Designing a nanobody against KhpA

A glutamate on a helix of KhpA, an RNA-binding protein from Acidobacteriaceae, lies within reach of all three binding loops (CDRs) of the starting nanobody. Every structure and effect described here is a computational prediction, assessed at the interface rather than measured.

Target sequence: MSDERSIPAVGADDTHTLVTQIARALVDHPEAVLVQAVEREECTILRLHVSESDIGKVIGKQGRTAHSLRTILSAVSMKYHHRYTLDIVENNPAPHAVPAPMMSPEPPA

Starting nanobody: QVQLQESGGGLVQAGGSLRLSCAASGSVSSIYTMTWYRQAPGKQREWVATMNALGNTAYASSVEGRFTLSRDNAKNTVYLQMNSLKPEDTAVYYCNLFQKGVDYWGQGTQVTVSS

A model of the two together, with the target as the first chain:
């Protein structure tokens, strides 16, 4: 146990799944929910994308829902001894969206 | 119900490429999310990449820029193109399909990257 380089974040899958499932429960379009786990040296940023019509449902009035999600993640961070933070992405295409062709319903494979 | 079949795994040298497929059959909706996870021996399962129902994608930091998702809706198949493979990518890769509130899982395909 003398060299520990690039140790994966403990609990990363559990936390990614948790945020995904909470978001799916809050929104009208759960199949559009997308959570990106961005690993940093000492933290993990969970970037939450939802459909535009659902952004208000994950933020809540005066940000109260988003605050509650961040409070839950703070407790999860204490359990796993690793910092997890939440970033709710607004009015932004997903980081790696393939532009849909005009008039096409789905991107080609 | 829905059945998932992963394919495309195998042994490849570092720097090489593989394309994984996750083919869905059965009562597949036009609205689903497909996610790849991986698990190396002795490690926790790790999220790799997701394509949501709108075709938007996200990738784990460790694979971003090297892995690309694509989808063939006619075949209900999602592909994970894995380029510039590293020994650290060695794992069993699992696909998950989420539709109508239900998660479906494949059995996994082994990817081994030799140094």
């Amino acid at each position: 146990m003398s060299d520990e380089r690039s140790i994966p974040a403990v609990g990363a899958d559990d936390t990614h799944t948790l945020v995904t499932q909470i978001a799916r429960a809050l929104v009208d379009h759960p199949e559009a929910v997308l959570v990106q786990a961005v690993e940093r040296e000492e933290c993990t940023i969970l970037r939450l994308h939802v459909s535009e019509s659902d952004i208000g449902k994950v933020i809540g009035k005066q940000g109260r829902t988003a605050h509650s999600l961040r409070t839950i993640l703070s407790a999860v961070s204490m359990k796993y001894h690793h910092r997890y933070t939440l970033d709710i992405v607004e009015n932004n295409p997903a980081p790696h969206a393939v532009p849909a062709p005009m008039m096409s319903p789905e991107p080609p494979a | 119900q829905v059945q998932l079949q992963e394919s495309g795994g195998g042994l490849v040298q570092a720097g090489g490429s593989l394309r994984l497929s996750c083919a869905a059959s059965g009562s597949v909706s036009s609205i689903y999310t497909m996610t790849w996870y991986r698990q190396a021996p002795g490690k926790q399962r790790e999220w790799v990449a997701t394509m949501n129902a709108l075709g938007n994608t996200a990738y784990a930091s460790s694979v971003e820029g090297r892995f690309t998702l694509s989808r063939d809706n006619a075949k209900n198949t999602v592909y994970l193109q894995m380029n510039s493979l590293k020994p650290e990518d060695t794992a069993v890769y699992y696909c998950n399909l989420f539709q109508k509130g239900v998660d479906y899982w494949g059995q996994g395909t082994q990817v081994t990257v030799s140094s």

Numbering runs sequentially along each chain, without an antibody scheme. The glutamate is the target's E31, with R24 nearby and a strand carrying L34 and Q36 beyond it. Each trial makes one mutation in the nanobody's parent sequence, the best design so far.

The nanobody's F98, in CDR3, packs against target R24, P30 and E31. In what direction would F to N at position 98 move binding? Prediction: sharply downward. No reliable complex emerges, probably because a small polar amide cannot replace the ring's broad surface.

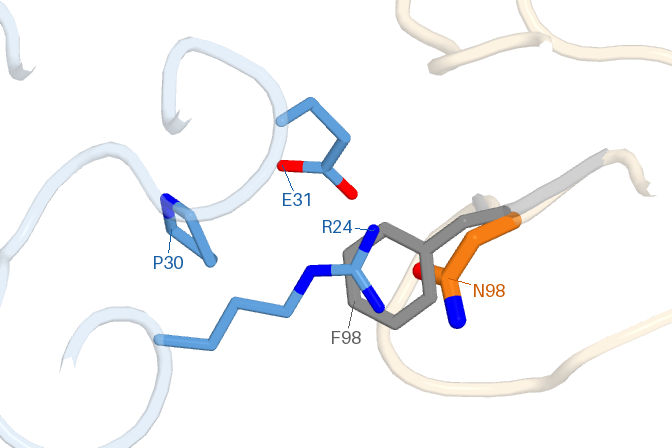
F to N at position 98, overlaid on the parent pose near R24, P30 and E31, with the old side chain gray, the new one orange and target residues blue. In every panel, a dashed line is a polar contact in that particular model; some don't hold up in repeat predictions, and the text doesn't count them.

In CDR2, N52 rests against target A32 and hydrogen-bonds to its backbone. How does affinity change with N to I at position 52? Prediction: it falls steeply. The binder's placement becomes uncertain. Isoleucine's side chain cannot form that hydrogen bond, a likely cause.

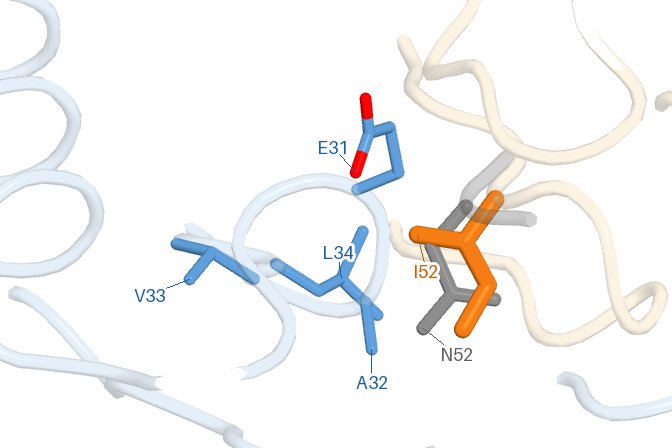
N to I at position 52, overlaid on the parent pose near target E31, A32 and L34.

Y59, in CDR2, packs against target H96, while its backbone hydrogen-bonds to target Q36. Is Y to N at position 59 positive, negative or null for affinity? Prediction: positive, most likely. The pose shifts, keeping the Q36 bond and dropping the H96 contact. Shedding the ring may let the binder settle better. This variant becomes the parent sequence.

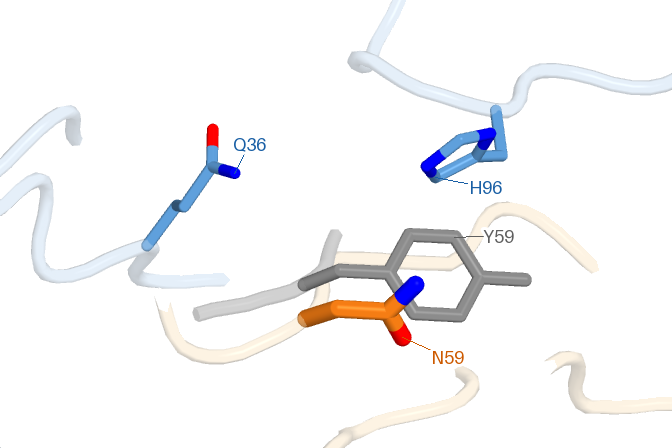
Y to N at position 59, with target Q36 and H96.

Y32, in CDR1, only grazes target E31. Which way does Y to S at position 32 move binding? Prediction: downward. Serine grazes E31 too, so the contacts do not explain the loss.

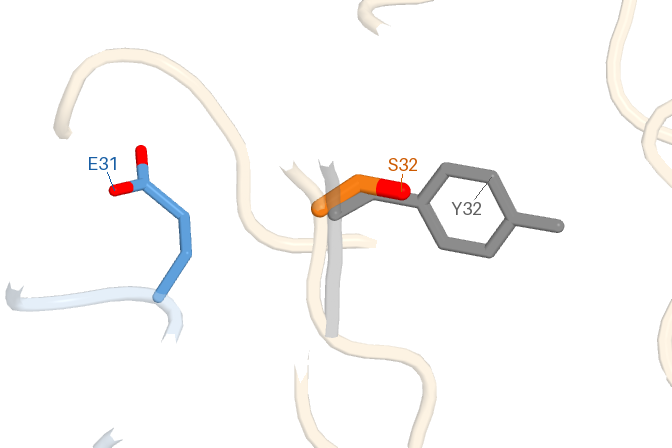
Y to S at position 32, with target E31.

D103, in CDR3, forms a salt bridge with target R24. What does D to W at position 103 do to affinity? Prediction: it drops heavily. No dependable pose is found, presumably because a bulky neutral ring replaces the arginine's charge partner.

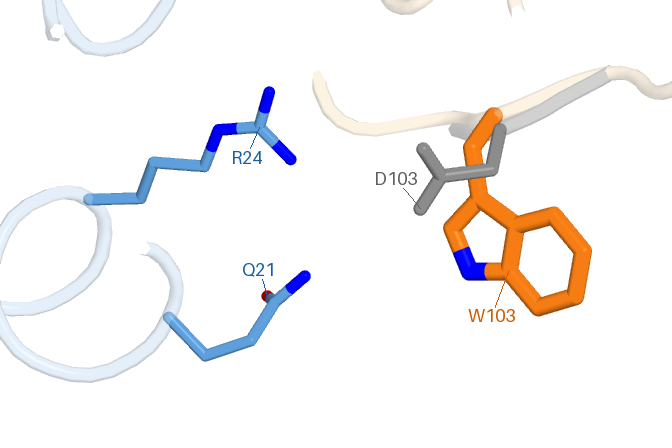
D to W at position 103, overlaid on the parent pose near target Q21 and R24.

T33, in CDR1, hydrogen-bonds to the backbone of target E31. How would you rate T to Y at position 33? Prediction: strongly negative. The complex cannot be modelled with confidence. Tyrosine carries its hydroxyl much farther out, and its ring probably crowds the site.

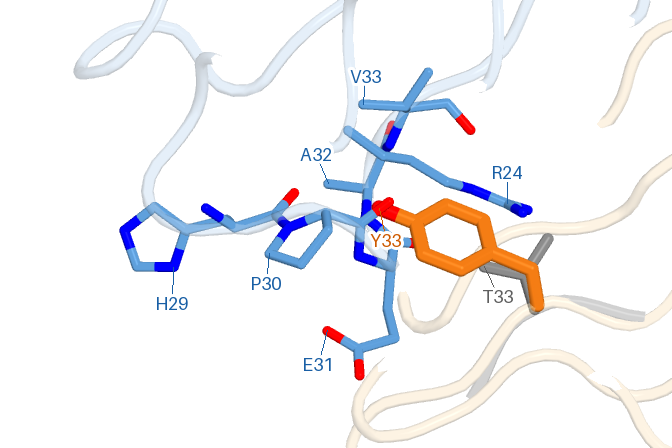
T to Y at position 33, overlaid on the parent pose near target P30, E31 and A32.

Return to N52 and its hydrogen bond to the backbone of target A32. Where does N to Y at position 52 take binding? Prediction: far downward. The pose is unreliable, suggesting that a long aromatic side chain cannot stand in for the compact amide.

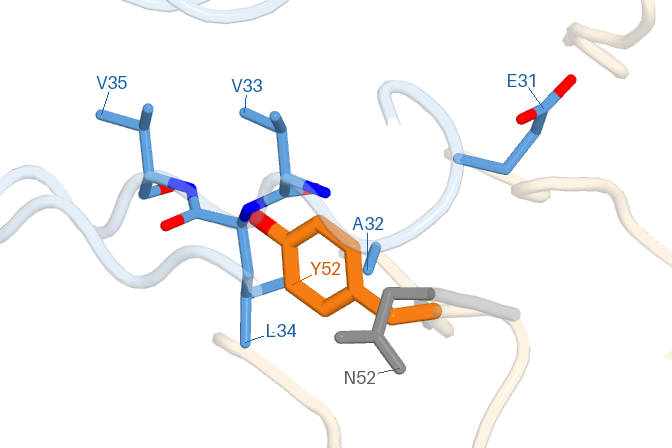
N to Y at position 52, overlaid on the parent pose near target E31, A32 and L34.

F98 covers target R24, P30 and E31. How does affinity respond to F to G at position 98? Prediction: it falls a long way. Glycine scarcely reaches R24, and the binder shifts. Its Y37 gains hydrogen bonds to target H16 and T17, and its W47 to H16, but T33 and N59 lose their bonds and T50 leaves target L34. The ring seems to hold the wider interface in place.

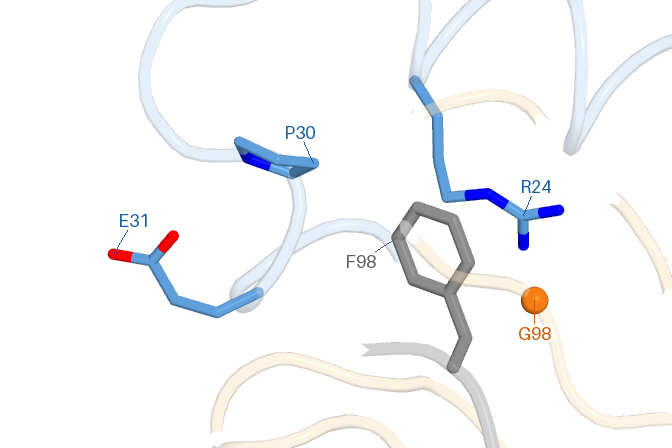
F to G at position 98, with target R24, P30 and E31.

Q99, in CDR3, makes only glancing contact with target E31. Is Q to L at position 99 positive, negative or null? Prediction: very negative. Leucine's contact is just as faint, but the pose moves: binder N52 gains packing on target L34, and binder S61 loses its hydrogen bond to the backbone of target E39. The local contacts do not account for so large a loss.

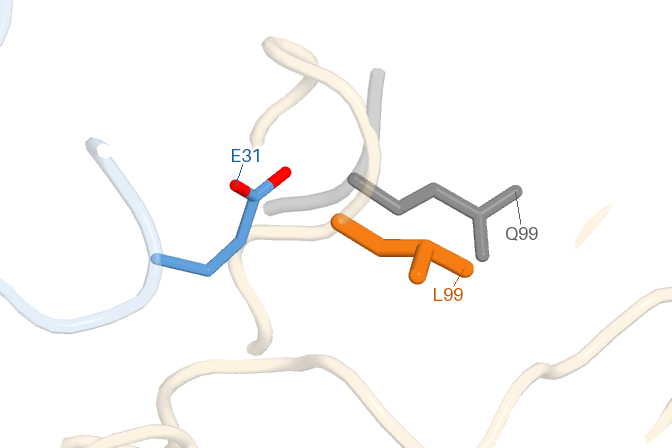
Q to L at position 99, with target E31.

With F98 lying against target R24, P30 and E31, in what direction does F to A at position 98 move binding? Prediction: steeply downward. No credible pose results. A methyl group is nonpolar but probably too small to cover this patch.

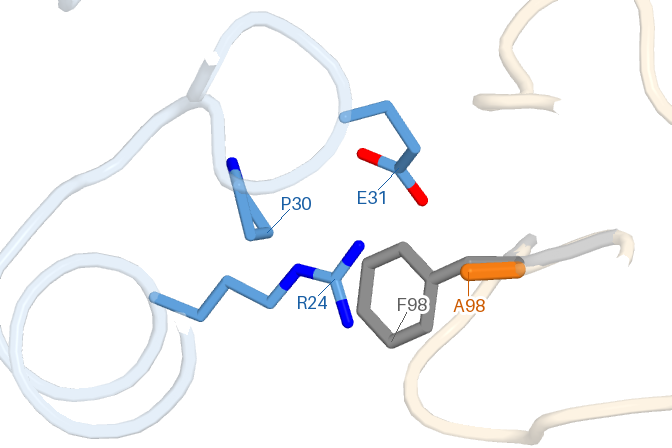
F to A at position 98, overlaid on the parent pose near target R24, P30 and E31.

A53, in CDR2, packs against target E31, and their backbones share a hydrogen bond. What change in affinity follows A to H at position 53? Prediction: a large fall. Histidine keeps those contacts, adds hydrogen bonds to the backbones of E31 and A32, and packs against A32. But the pose shifts, and although binder N52 reaches target L34, T50 loses L34 and L54 loses A32. The added bulk may displace its neighbors.

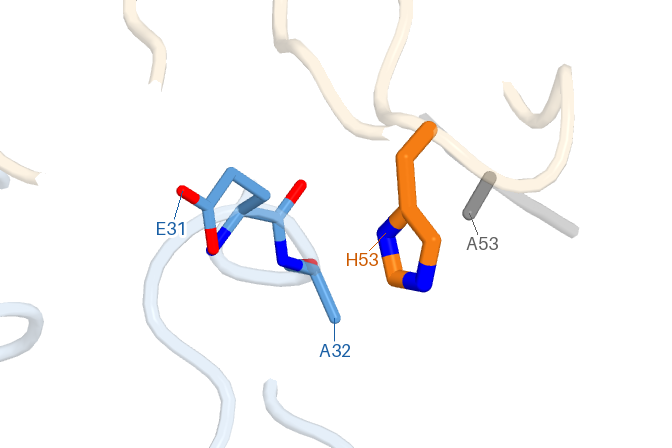
A to H at position 53, with target E31 and A32.

In the current parent, CDR2's N56 brushes target L34, A94, H96 and A97. How does N to I at position 56 rate for affinity? Prediction: positive. Isoleucine brushes only L34, but in the shifted pose binder N52 packs against L34 and framework Q44 hydrogen-bonds to the backbones of target A9 and D13. The gain may therefore be indirect. This mutation joins N59 in the parent sequence.

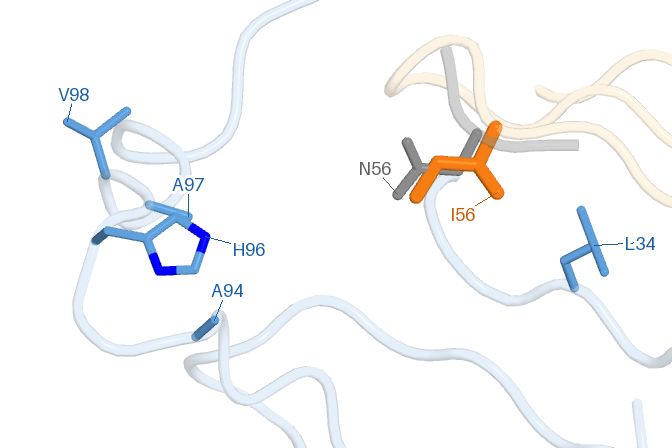
N to I at position 56, with target L34, A94, H96 and A97.

T50, in CDR2, packs against target L34. Which way does T to V at position 50 send binding? Prediction: sharply downward. The model finds no convincing placement. Valine has nearly threonine's shape, so the hydroxyl may matter, though the contacts do not show how.

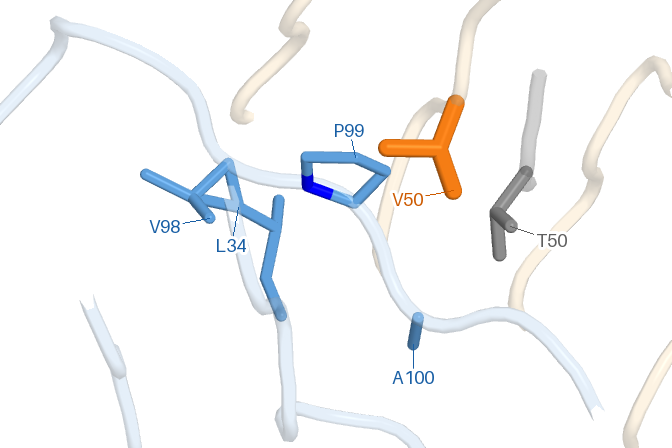
T to V at position 50, overlaid on the parent pose near target L34.

A58, in CDR2, sits against target L34 and Q36. What happens to affinity with A to T at position 58? Prediction: it falls greatly. The pose becomes uncertain, perhaps because a branched side chain lacks room against the strand.

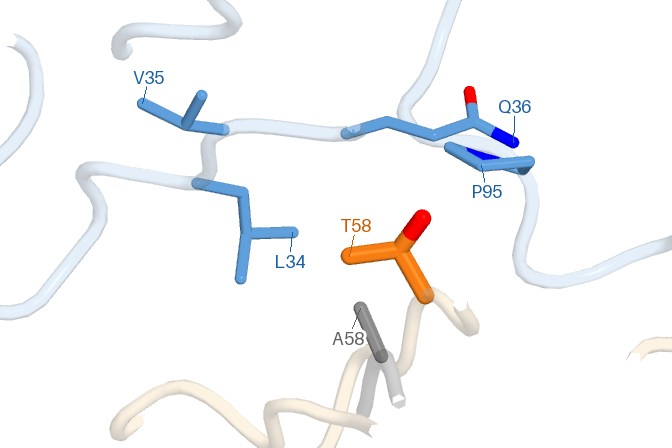
A to T at position 58, overlaid on the parent pose near target L34, V35 and Q36.

I31, in CDR1, packs against target E31. Is I to K at position 31 positive, negative or null? Prediction: null, most likely. The pose shifts, and lysine only skims the glutamate, forming no salt bridge despite their opposite charges. The parent keeps I31.

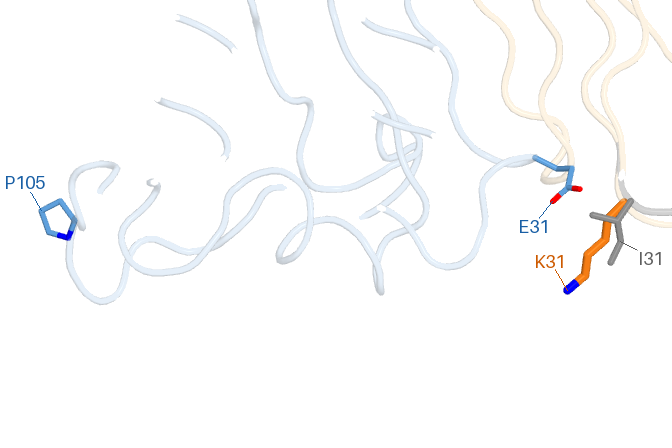
I to K at position 31, with target E31 and P105.

Consider T50 again, resting on target L34. In what direction does T to N at position 50 move binding? Prediction: far downward. Asparagine still packs against L34, but the binder shifts: Q44 loses its bonds to target A9 and D13, and R45 its packing on D13. Together with valine, this suggests that threonine's shape and hydroxyl both count.

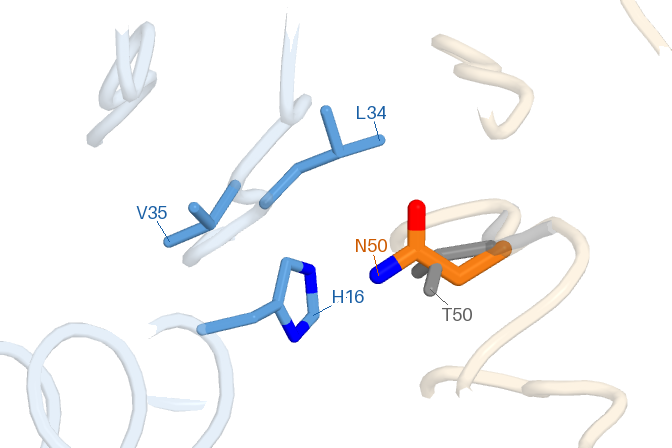
T to N at position 50, with the old binder overlaid on the new pose near target H16, L34 and V35.

Q99 lies at the fringe of target E31. How does Q to D at position 99 affect affinity? Prediction: it falls. Aspartate puts a negative charge near the glutamate, and binder I31 loses its packing there as the pose shifts. Repulsion may contribute, but neutral leucine also does badly, so glutamine probably offers something beyond its lack of charge.

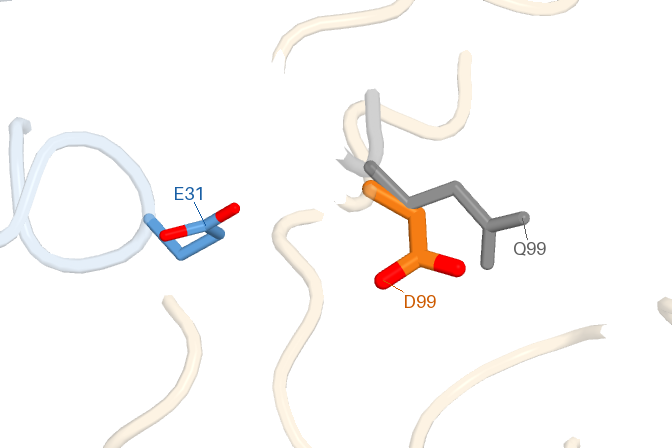
Q to D at position 99, with target E31.

N52 now packs against target A32 and L34, still bonding to the A32 backbone. How would you rate N to D at position 52? Prediction: strongly negative. No trustworthy complex forms. Aspartate matches the size but cannot donate a hydrogen bond, so all three substitutions point to a need for the amide.

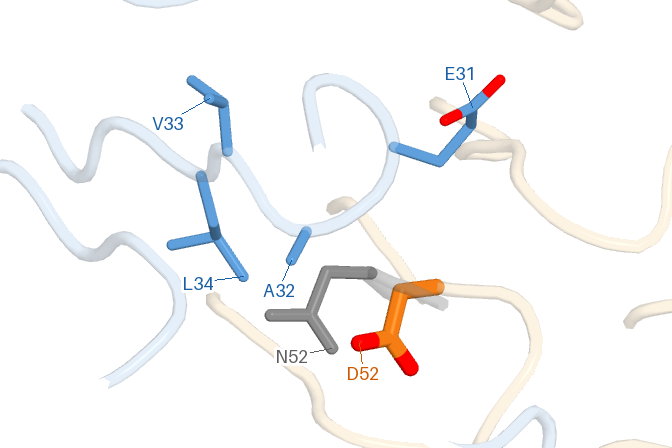
N to D at position 52, overlaid on the parent pose near target E31, A32 and L34.

F98 packs against target R24, P30 and E31. Where does F to V at position 98 move binding? Prediction: steeply downward. The placement is again uncertain. Valine is hydrophobic but, like the other replacements, probably lacks the ring's reach.

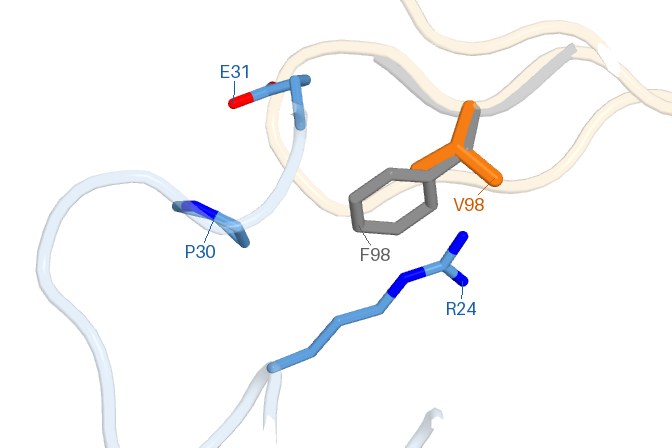
F to V at position 98, overlaid on the parent pose near target R24, P30 and E31.

The best design carries Y to N at position 59 and N to I at position 56. Its interface is confidently modelled, and its predicted binding is far better than the start's.

Final nanobody: QVQLQESGGGLVQAGGSLRLSCAASGSVSSIYTMTWYRQAPGKQREWVATMNALGITANASSVEGRFTLSRDNAKNTVYLQMNSLKPEDTAVYYCNLFQKGVDYWGQGTQVTVSS

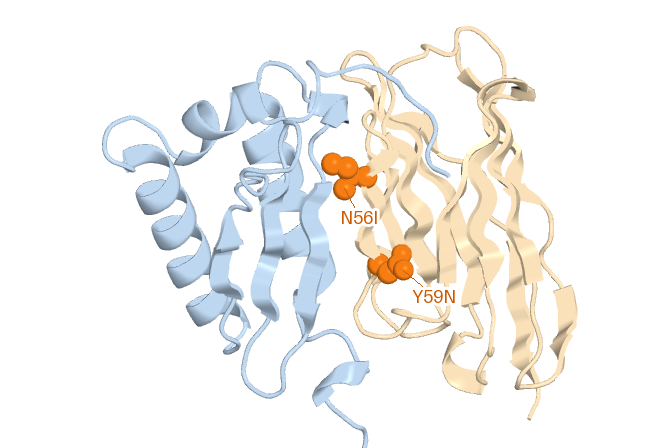
The final complex, with the target pale blue, the binder pale orange and the side chains that differ from the start as orange spheres.

What does KhpA want from a binder? Around the target's R24, P30 and E31, the predictions favor a broad aromatic ring at binder position 98 and an acidic partner for R24 at 103. They favor compact hydrogen-bonding side chains, T33 and N52, facing the backbone of target E31 and A32, with a small alanine at 53. Along the target's L34 and Q36, they favor threonine at 50 and alanine at 58, with isoleucine at 56 and asparagine at 59 close by. The binder's Q44, R45, W47 and S61 extend the modelled interface but go untested.

The predictions argue against shrinking F98, adding bulk at 33, 53 or 58, and assuming that similar shapes are interchangeable at 50 or 52. Position 31 tolerates lysine, but Y32 and Q99 are best kept, even though they hardly meet the target.